# Minibinder interface with a DUF2787 family protein

A loop tyrosine marks one end of the site on this target, a DUF2787 family protein from unclassified Ferrimonas. Beside it lies a helix bearing leucines and polar side chains, which faces helix 2 of an 85-residue minibinder.

Target sequence: MTQIAHIDTTGLPFRLKLSLLRQLEFHLAEVLRTWPSSTSLTLNYRDPSYSSATGGYHPVEIRLERYGAKGSWRLCYITDFAYFGDGPHVELAKELDFDFTSGVGYQAYAGEHPIRRCLQLFRLWEANFLHYLSNGVYQMQSSIDCPHQN

Starting binder: MRSREEIEREFAERLERIKDRALEEGDIDGLFFYQKMRQLLSPIYPGTAPILRELLEEARERGLSEALIRFIEDYLAYAEEEEAR

The predicted pose of the binder on its target:
């Protein structure tokens, strides 16, 4: 039986598409079946064939948190990654970051800006991400906050 | 004749040169549009052309570089041809 999970979008600077919200809630609920007491987790979406040589679908990381086991979940950030450089200096690094907690958007080469300036870019990312999800291009993995912060 | 993959690679390379020029000139608005265009160089899907039309109008309104405006025009034409197939 899938656990129902709710993400509270009150106060977000962008209205999420309903389909994005439902996809995130579905993946969140699946993680909570294994880790029902978790108050934080990260969803990672990866195309295993993505490489700097052949391209592919850029990895995505999405962070969710709640206050206490009974609180509603909140969307903390969405990060998109890409390979940068060429030859021996190729690295996978942040390309886009929508940090809803701090109110900052990041764009490679353009730096950090108030997140409200990033609305059109978020809409484009969102449309692409939903299209790619529907085509099954990602392997999704999840991690809970590792107490190893220990 | 060029394949779809070759045409799209050429668009991607052209866009990277536009980004390099914008970096050299400190053109922050151009860099914002570079990232938007980079997201649209993903496989074309329904809805790409309307988005490109909106971006083109905004680019003209904001007075972005001729290179970027021409790029958006050319890519829009390509997207319209691909969506008509």
């Amino acid at each position: 039986m899938t656990q129902i999970a709710h993400i509270d979008t009150t106060g977000l600077p962008f209205r999420l598409k309903l389909s994005l919200l439902r996809q995130l809630e579905f993946h969140l609920a699946e993680v909570l079946r294994t880790w029902p007491s978790s108050t934080s987790l990260t969803l990672n979406y990866r195309d295993p064939s993505y490489s700097s040589a052949t391209g592919g679908y850029h990895p995505v990381e999405i962070r969710l948190e709640r206050y206490g086991a009974k609180g509603s979940w909140r969307l903390c950030y969405i990060t998109d990654f890409a390979y940068f450089g060429d030859g021996p200096h190729v690295e996978l690094a942040k390309e886009l970051d929508f940090d809803f907690t701090s109110g900052v958007g990041y764009q490679a080469y353009a730096g950090e800006h108030p997140i409200r300036r990033c609305l059109q870019l978020f809409r484009l990312w969102e449309a692409n991400f939903l299209h790619y999800l529907s085509n099954g291009v990602y392997q999704m993995q999840s991690s809970i906050d590792c107490p190893h912060q220990n | 004749m060029r394949s779809r993959e070759e045409i799209e690679r050429e668009f991607a390379e052209r866009l990277e040169r536009i980004k390099d020029r914008a970096l050299e000139e400190g053109d922050i608005d151009g860099l914002f549009f570079y990232q938007k265009m980079r997201q649209l160089l993903s496989p074309i899907y329904p809805g790409t052309a309307p988005i490109l039309r909106e971006l083109l109008e905004e680019a003209r309104e904001r007075g972005l570089s001729e290179a970027l405006i021409r790029f958006i025009e050319d890519y829009l034409a390509y997207a319209e041809e691909e969506e008509a197939r």

All structures here are models, and every gain, loss or tie in binding is computed rather than measured. Mutations are always in the binder, and each mutant is built on and compared with the baseline, the best design so far.

## The polar edges

R38A removes a helix 2 arginine that forms a salt bridge with target Glu95. Predicted affinity falls. Alanine makes no lasting contact, and the bridge from binder Asp29 to target Arg117 also goes. The charge pair with Glu95 probably helps hold this edge.

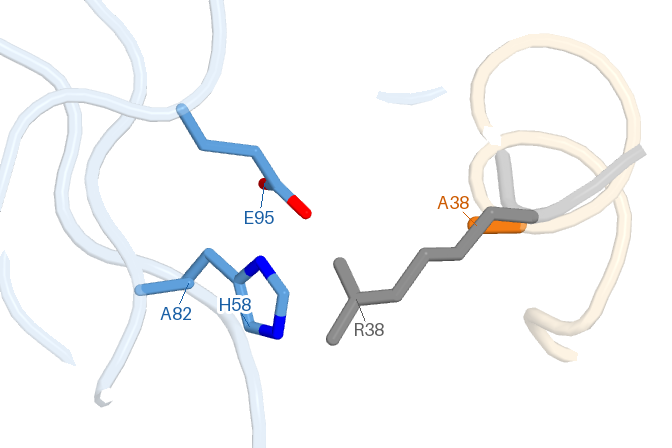
R38A near target His58, Ala82 and Glu95, with the old side chain gray, the new one orange and target residues blue. Dashes in these pictures mark polar contacts in a single prediction; the text goes by what most predictions agree on, which may be fewer bonds.

P43N replaces a loop proline that only grazes target Tyr57 and Tyr132. The predicted effect is strongly positive, and this mutant becomes the baseline. Asn43 hydrogen-bonds to target Asn128, plausibly because it offers an amide where proline has no donor. Binder Gln39 now reaches target Trp125, and binder Gln35 trades its bond to Glu95 for one to the target's Ala108 backbone.

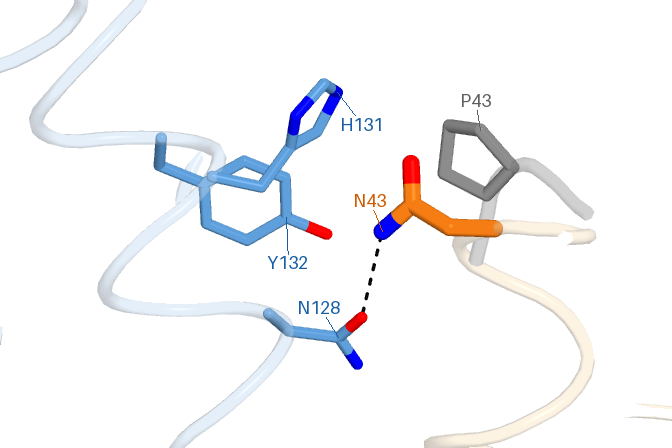
P43N with target Asn128, His131 and Tyr132, the old binder laid onto the new pose.

## Around target Tyr109

Y34W enlarges a helix 2 aromatic that rests against target Tyr109. This mutant comes out behind in the prediction. Trp34 still touches Tyr109, but neighboring Gln35 loses its bond to the target's Ala108 backbone, so the larger ring may disturb the fit along that loop.

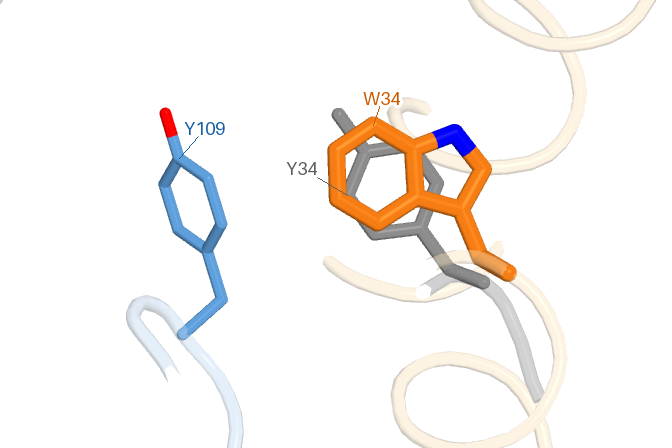
Y34W beside target Tyr109.

L23V shortens a helix 1 leucine that also lies against target Tyr109. Predicted affinity rises, and Val23 joins the baseline. Valine keeps the same nonpolar contact, so the contacts alone do not explain the gain.

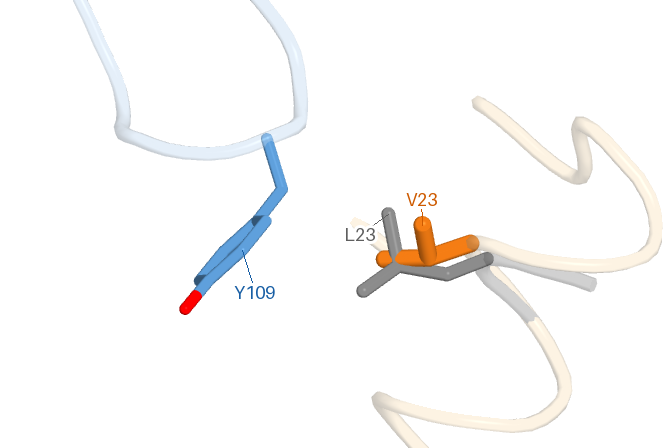
L23V beside target Tyr109.

## The face around target Leu121 and Leu124

K36R/L40K alters two helix 2 positions. Lys36 hydrogen-bonds to target Gln120 and lies along Gln120, Leu121 and Leu124, while Leu40 touches Leu124. The pair is predicted to weaken binding greatly. Both new residues keep the packing, but the Gln120 bond goes, as do bonds from binder Asn43 and Tyr45 to target Tyr132 and the Ala127 backbone. A charge beside Leu124 may be costly, though neither mutation is tested alone.

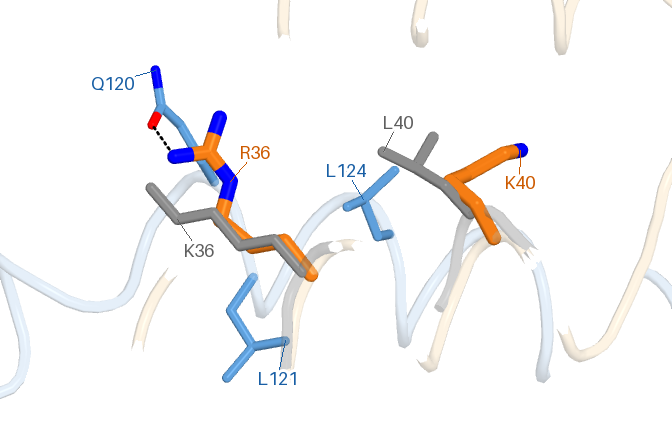
K36R/L40K against target Gln120, Leu121 and Leu124.

Q39D changes a helix 2 glutamine that packs against target Leu124 and Trp125 and bonds to Asn128 through both side chain and backbone. Predicted affinity is much lower. The binder adopts another pose, with Asp39 bonded to target His58. A short, charged side chain probably suits this largely nonpolar spot poorly.

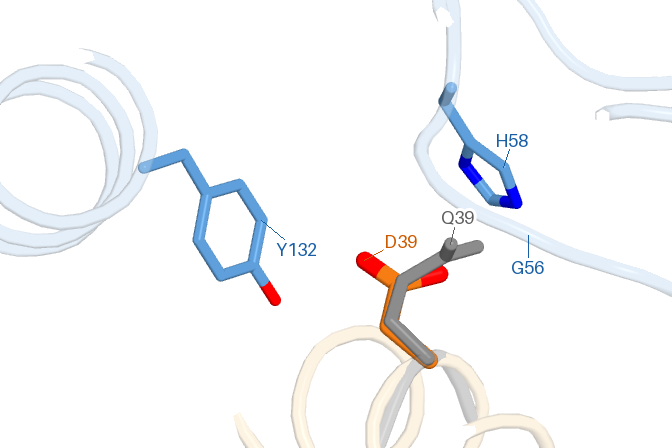
Q39D with target Gly56, His58 and Tyr132, the old binder laid onto the new pose.

Q39L puts leucine in place of that same glutamine between target Leu124, Trp125 and Asn128. The predicted effect is negative. Leu39 retains the packing and the backbone bond but cannot make the side-chain bond to Asn128, which suggests that the amide matters too.

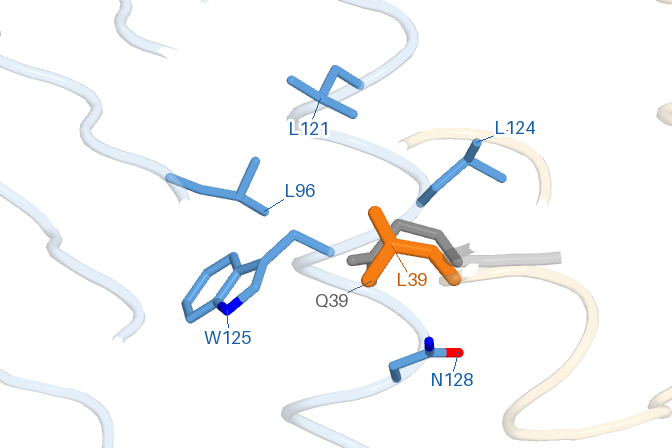
Q39L among target Leu96, Leu121, Leu124, Trp125 and Asn128.

K36Q/Y45R replaces the lysine at target Gln120 and a loop tyrosine that packs on target Ala127 and His131 and bonds to Asn128 and the Ala127 backbone. Predicted affinity drops. In a changed pose, Gln36 bonds to target Tyr132, while Arg45 pairs with target Asp47, bonds to Ser49 and touches Tyr57. These contacts apparently do not make up for the old ones, and the mutations' shares cannot be separated.

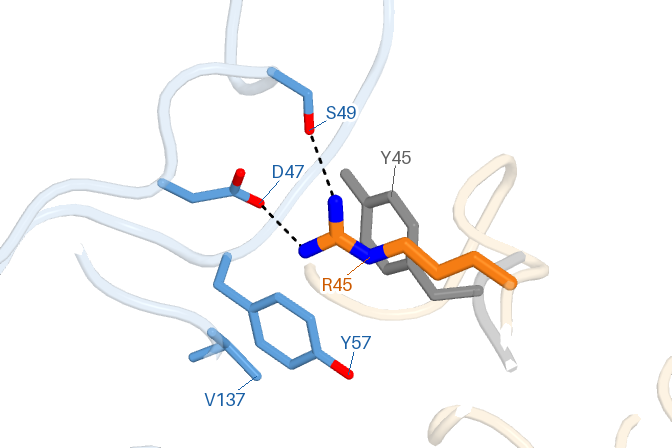
Y45R with target Asp47, Ser49, Tyr57 and Val137, the old binder laid onto the new pose.

Q39W swaps the glutamine touching target Leu124, Trp125 and Asn128 for a bulky aromatic. It comes out far behind in the prediction. Trp39 spreads onto target Leu96 and Leu121 as well, yet neither it nor binder Asn43 bonds to Asn128. Broader packing seems a poor substitute for those bonds.

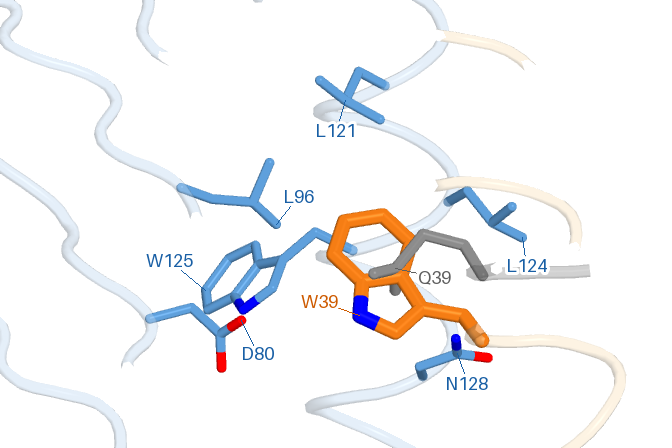
Q39W among target Asp80, Leu96, Leu121, Leu124, Trp125 and Asn128.

Q35L replaces the helix 2 glutamine that touches target Leu96 and Leu121 and bonds to the Ala108 backbone. It is predicted to weaken binding. Leu35 packs against target Gln107 and Leu121, but its side chain cannot hydrogen-bond, a likely reason for the loss.

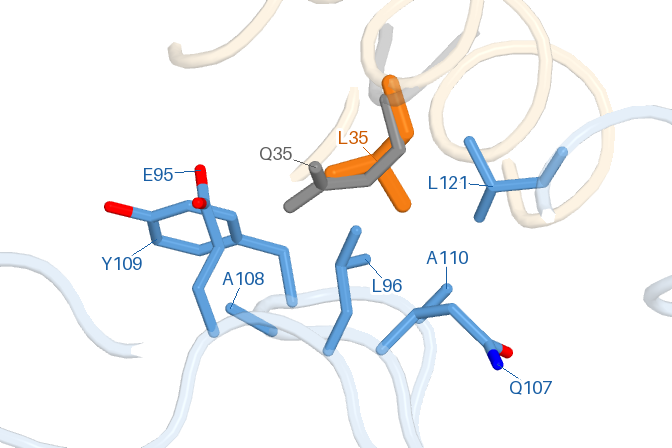
Q35L near target Leu96, Gln107, Ala108 and Leu121.

K36D/Q39P changes both the lysine lying over target Gln120, Leu121 and Leu124 and the glutamine bonded to Asn128. Predicted affinity falls steeply. The model gives no reliable placement of the binder. Proline may distort helix 2, and aspartate is short and oppositely charged to lysine, so either could be responsible.

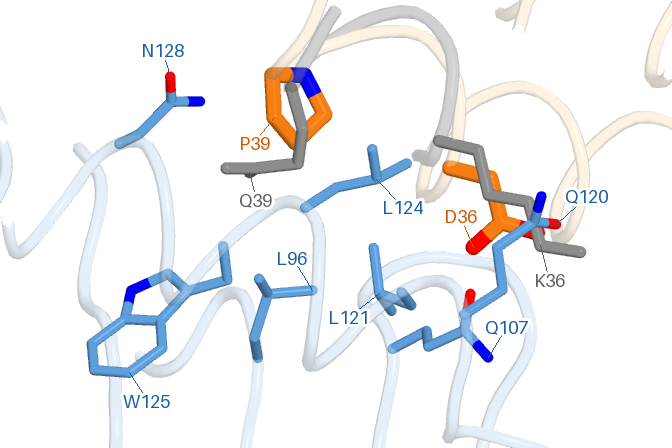
K36D/Q39P laid onto the earlier pose, near target Gln120, Leu124, Trp125 and Asn128.

K36W changes only the lysine that bonds to target Gln120 and covers Leu121 and Leu124. Predicted affinity is about the same, and the baseline keeps Lys36. Trp36 packs against the same residues without the hydrogen bond. That bond seems replaceable, although other contacts also shift, including a restored bridge from binder Asp29 to target Arg117.

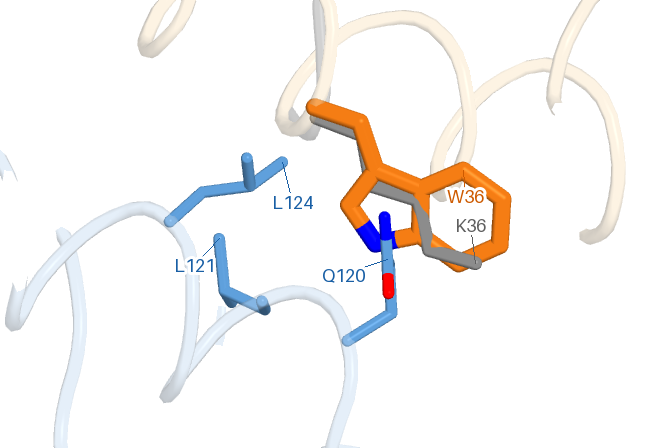
K36W against target Gln120, Leu121 and Leu124.

V23T/K36S puts small hydroxyl side chains in place of the valine on target Tyr109 and the lysine over Gln120, Leu121 and Leu124. The predicted effect is strongly negative. Thr23 has no stable contact, Ser36 hardly reaches the leucines, and binder Gln39 loses its packing and its side-chain bond. Reduced nonpolar contact at either position could contribute.

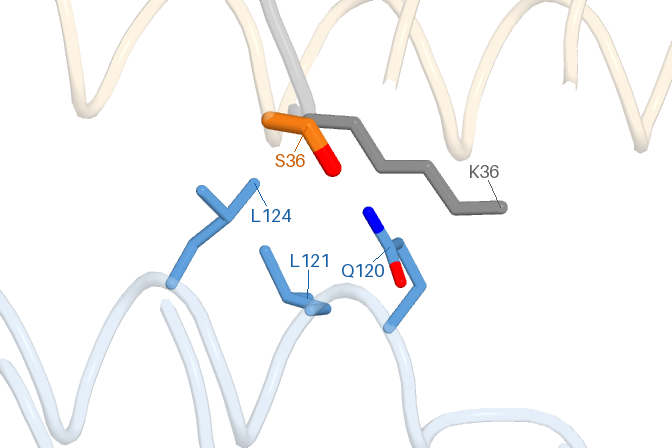
K36S near target Gln120, Leu121 and Leu124.

## The target stretch from Gln107 to His113

V23D introduces an acid where valine meets target Tyr109. Predicted affinity is far lower. Asp23 only brushes the ring, and binder Tyr45 loses its bonds to target Ala127 and Asn128. Since leucine and valine both pack here, the spot probably prefers a nonpolar partner.

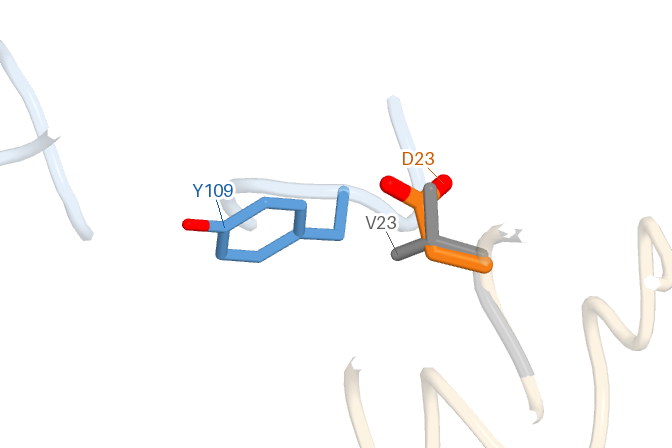
V23D beside target Tyr109.

K19H/F32Y changes a helix 1 lysine lying on target Tyr109 and a helix 2 phenylalanine lying on Gln107 and His113. The mutant is predicted to weaken binding sharply. No dependable pose emerges, so contacts cannot show whether the shorter histidine or the added hydroxyl is at fault.

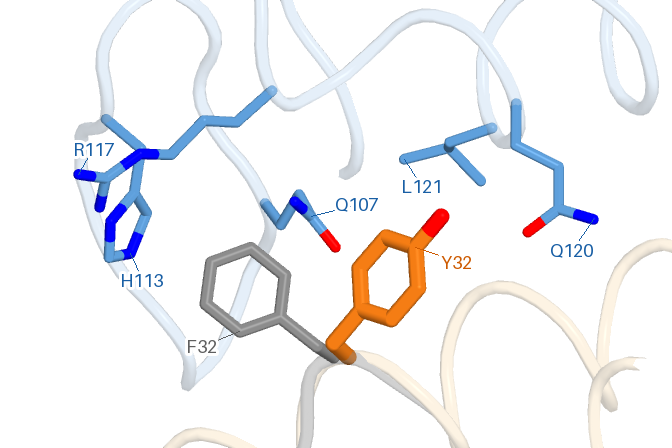
F32Y laid onto the earlier pose, near target Gln107, His113 and Arg117.

L31V/E66P shortens a helix 2 leucine touching target Tyr109 and Ala110, and replaces a helix 4 glutamate with no regular target contact. Predicted affinity is lower. Val31 keeps both partners and Pro66 has none, but binder Tyr34 leaves Tyr109 and binder Gln35 loses its Ala108 bond. Altered packing or a proline-strained helix could each explain this.

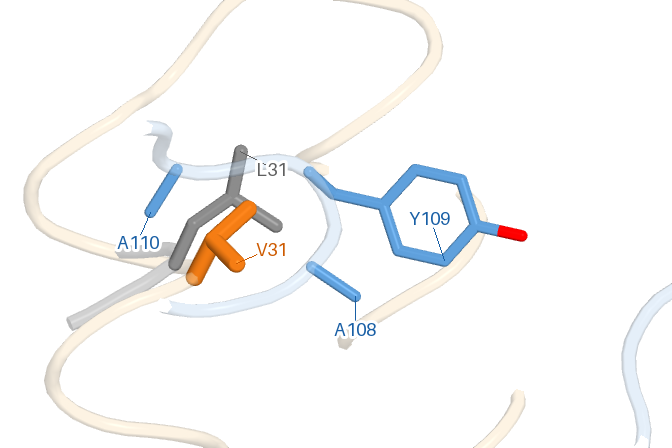
L31V beside target Ala108, Tyr109 and Ala110.

## Binder helices 2 and 3

Q35H/S42Q replaces the glutamine that touches target Leu96 and Leu121 and bonds to the Ala108 backbone, along with a serine that scarcely reaches Asn128 and Tyr132. It comes out ahead in the prediction and becomes the baseline. His35 keeps those contacts and adds packing on target Gln107 and Ala108, while the longer Gln42 bonds to Asn128 and Tyr132. Both look useful, but the gain belongs to the pair.

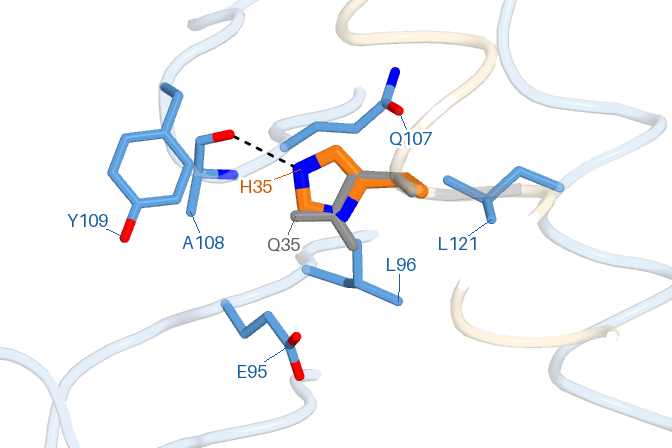
Q35H among target Leu96, Gln107, Ala108 and Leu121.

E61R reverses the charge of a helix 3 residue with no sustained target contact. The predicted effect is neutral, so Glu61 stays. Arg61 finds no partner either, as expected away from the interface.

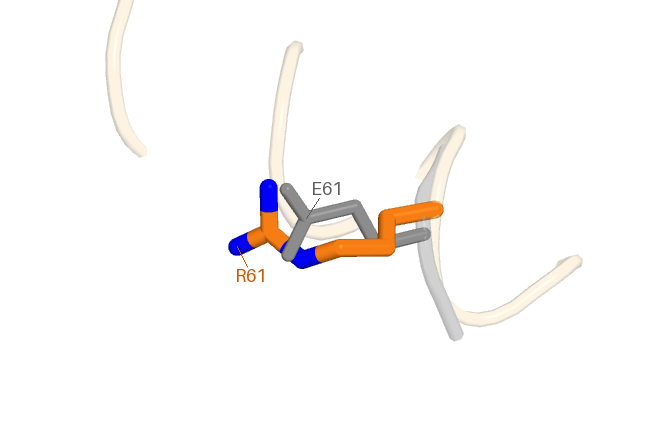
E61R, with no target residue close enough to draw.

## What the target wants

The best design carries L23V/Q35H/S42Q/P43N. Its interface is modelled with confidence, and its predicted affinity is far higher than that of the starting binder.

Final binder: MRSREEIEREFAERLERIKDRAVEEGDIDGLFFYHKMRQLLQNIYPGTAPILRELLEEARERGLSEALIRFIEDYLAYAEEEEAR

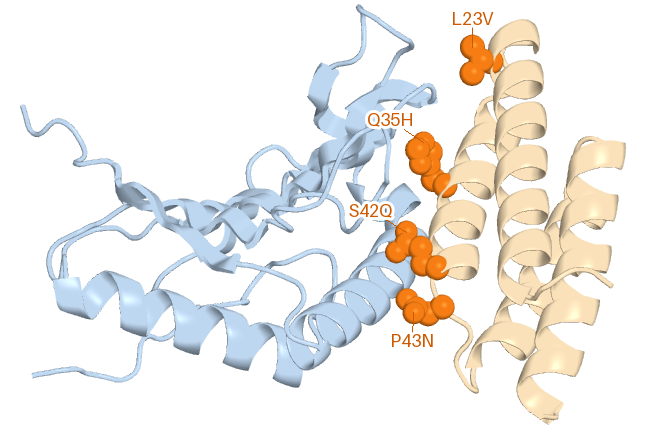
The final complex, target pale blue and binder pale orange, with side chains that differ from the start as orange spheres.

The predictions favor a nonpolar center with hydrogen bonds at its edges. Binder Gln39, Gln42, Asn43 and Tyr45 all bond to target Asn128, and Gln42 and Asn43 also reach Tyr132, so neutral polar side chains suit this end. Binder position 35 does best with a residue that both packs and bonds to the target's Ala108 backbone, and Arg38 supplies the charge for target Glu95.

Over the target's Leu121 and Leu124, binder position 36 accepts lysine or tryptophan, supported by Leu40 and Ile51 on Leu124. Target Tyr109 favors a compact nonpolar residue at binder position 23, with Lys19 and Leu31 alongside and Phe32 covering Gln107, Ala110, His113 and Arg117.

The predictions argue against aspartate at binder positions 23 and 39, tryptophan at 34 and 39, alanine at 38, and leucine in place of the hydrogen-bonding side chains at 35 and 39. Helix prolines and a small residue at 36 are also suspect, though they appear only alongside other mutations.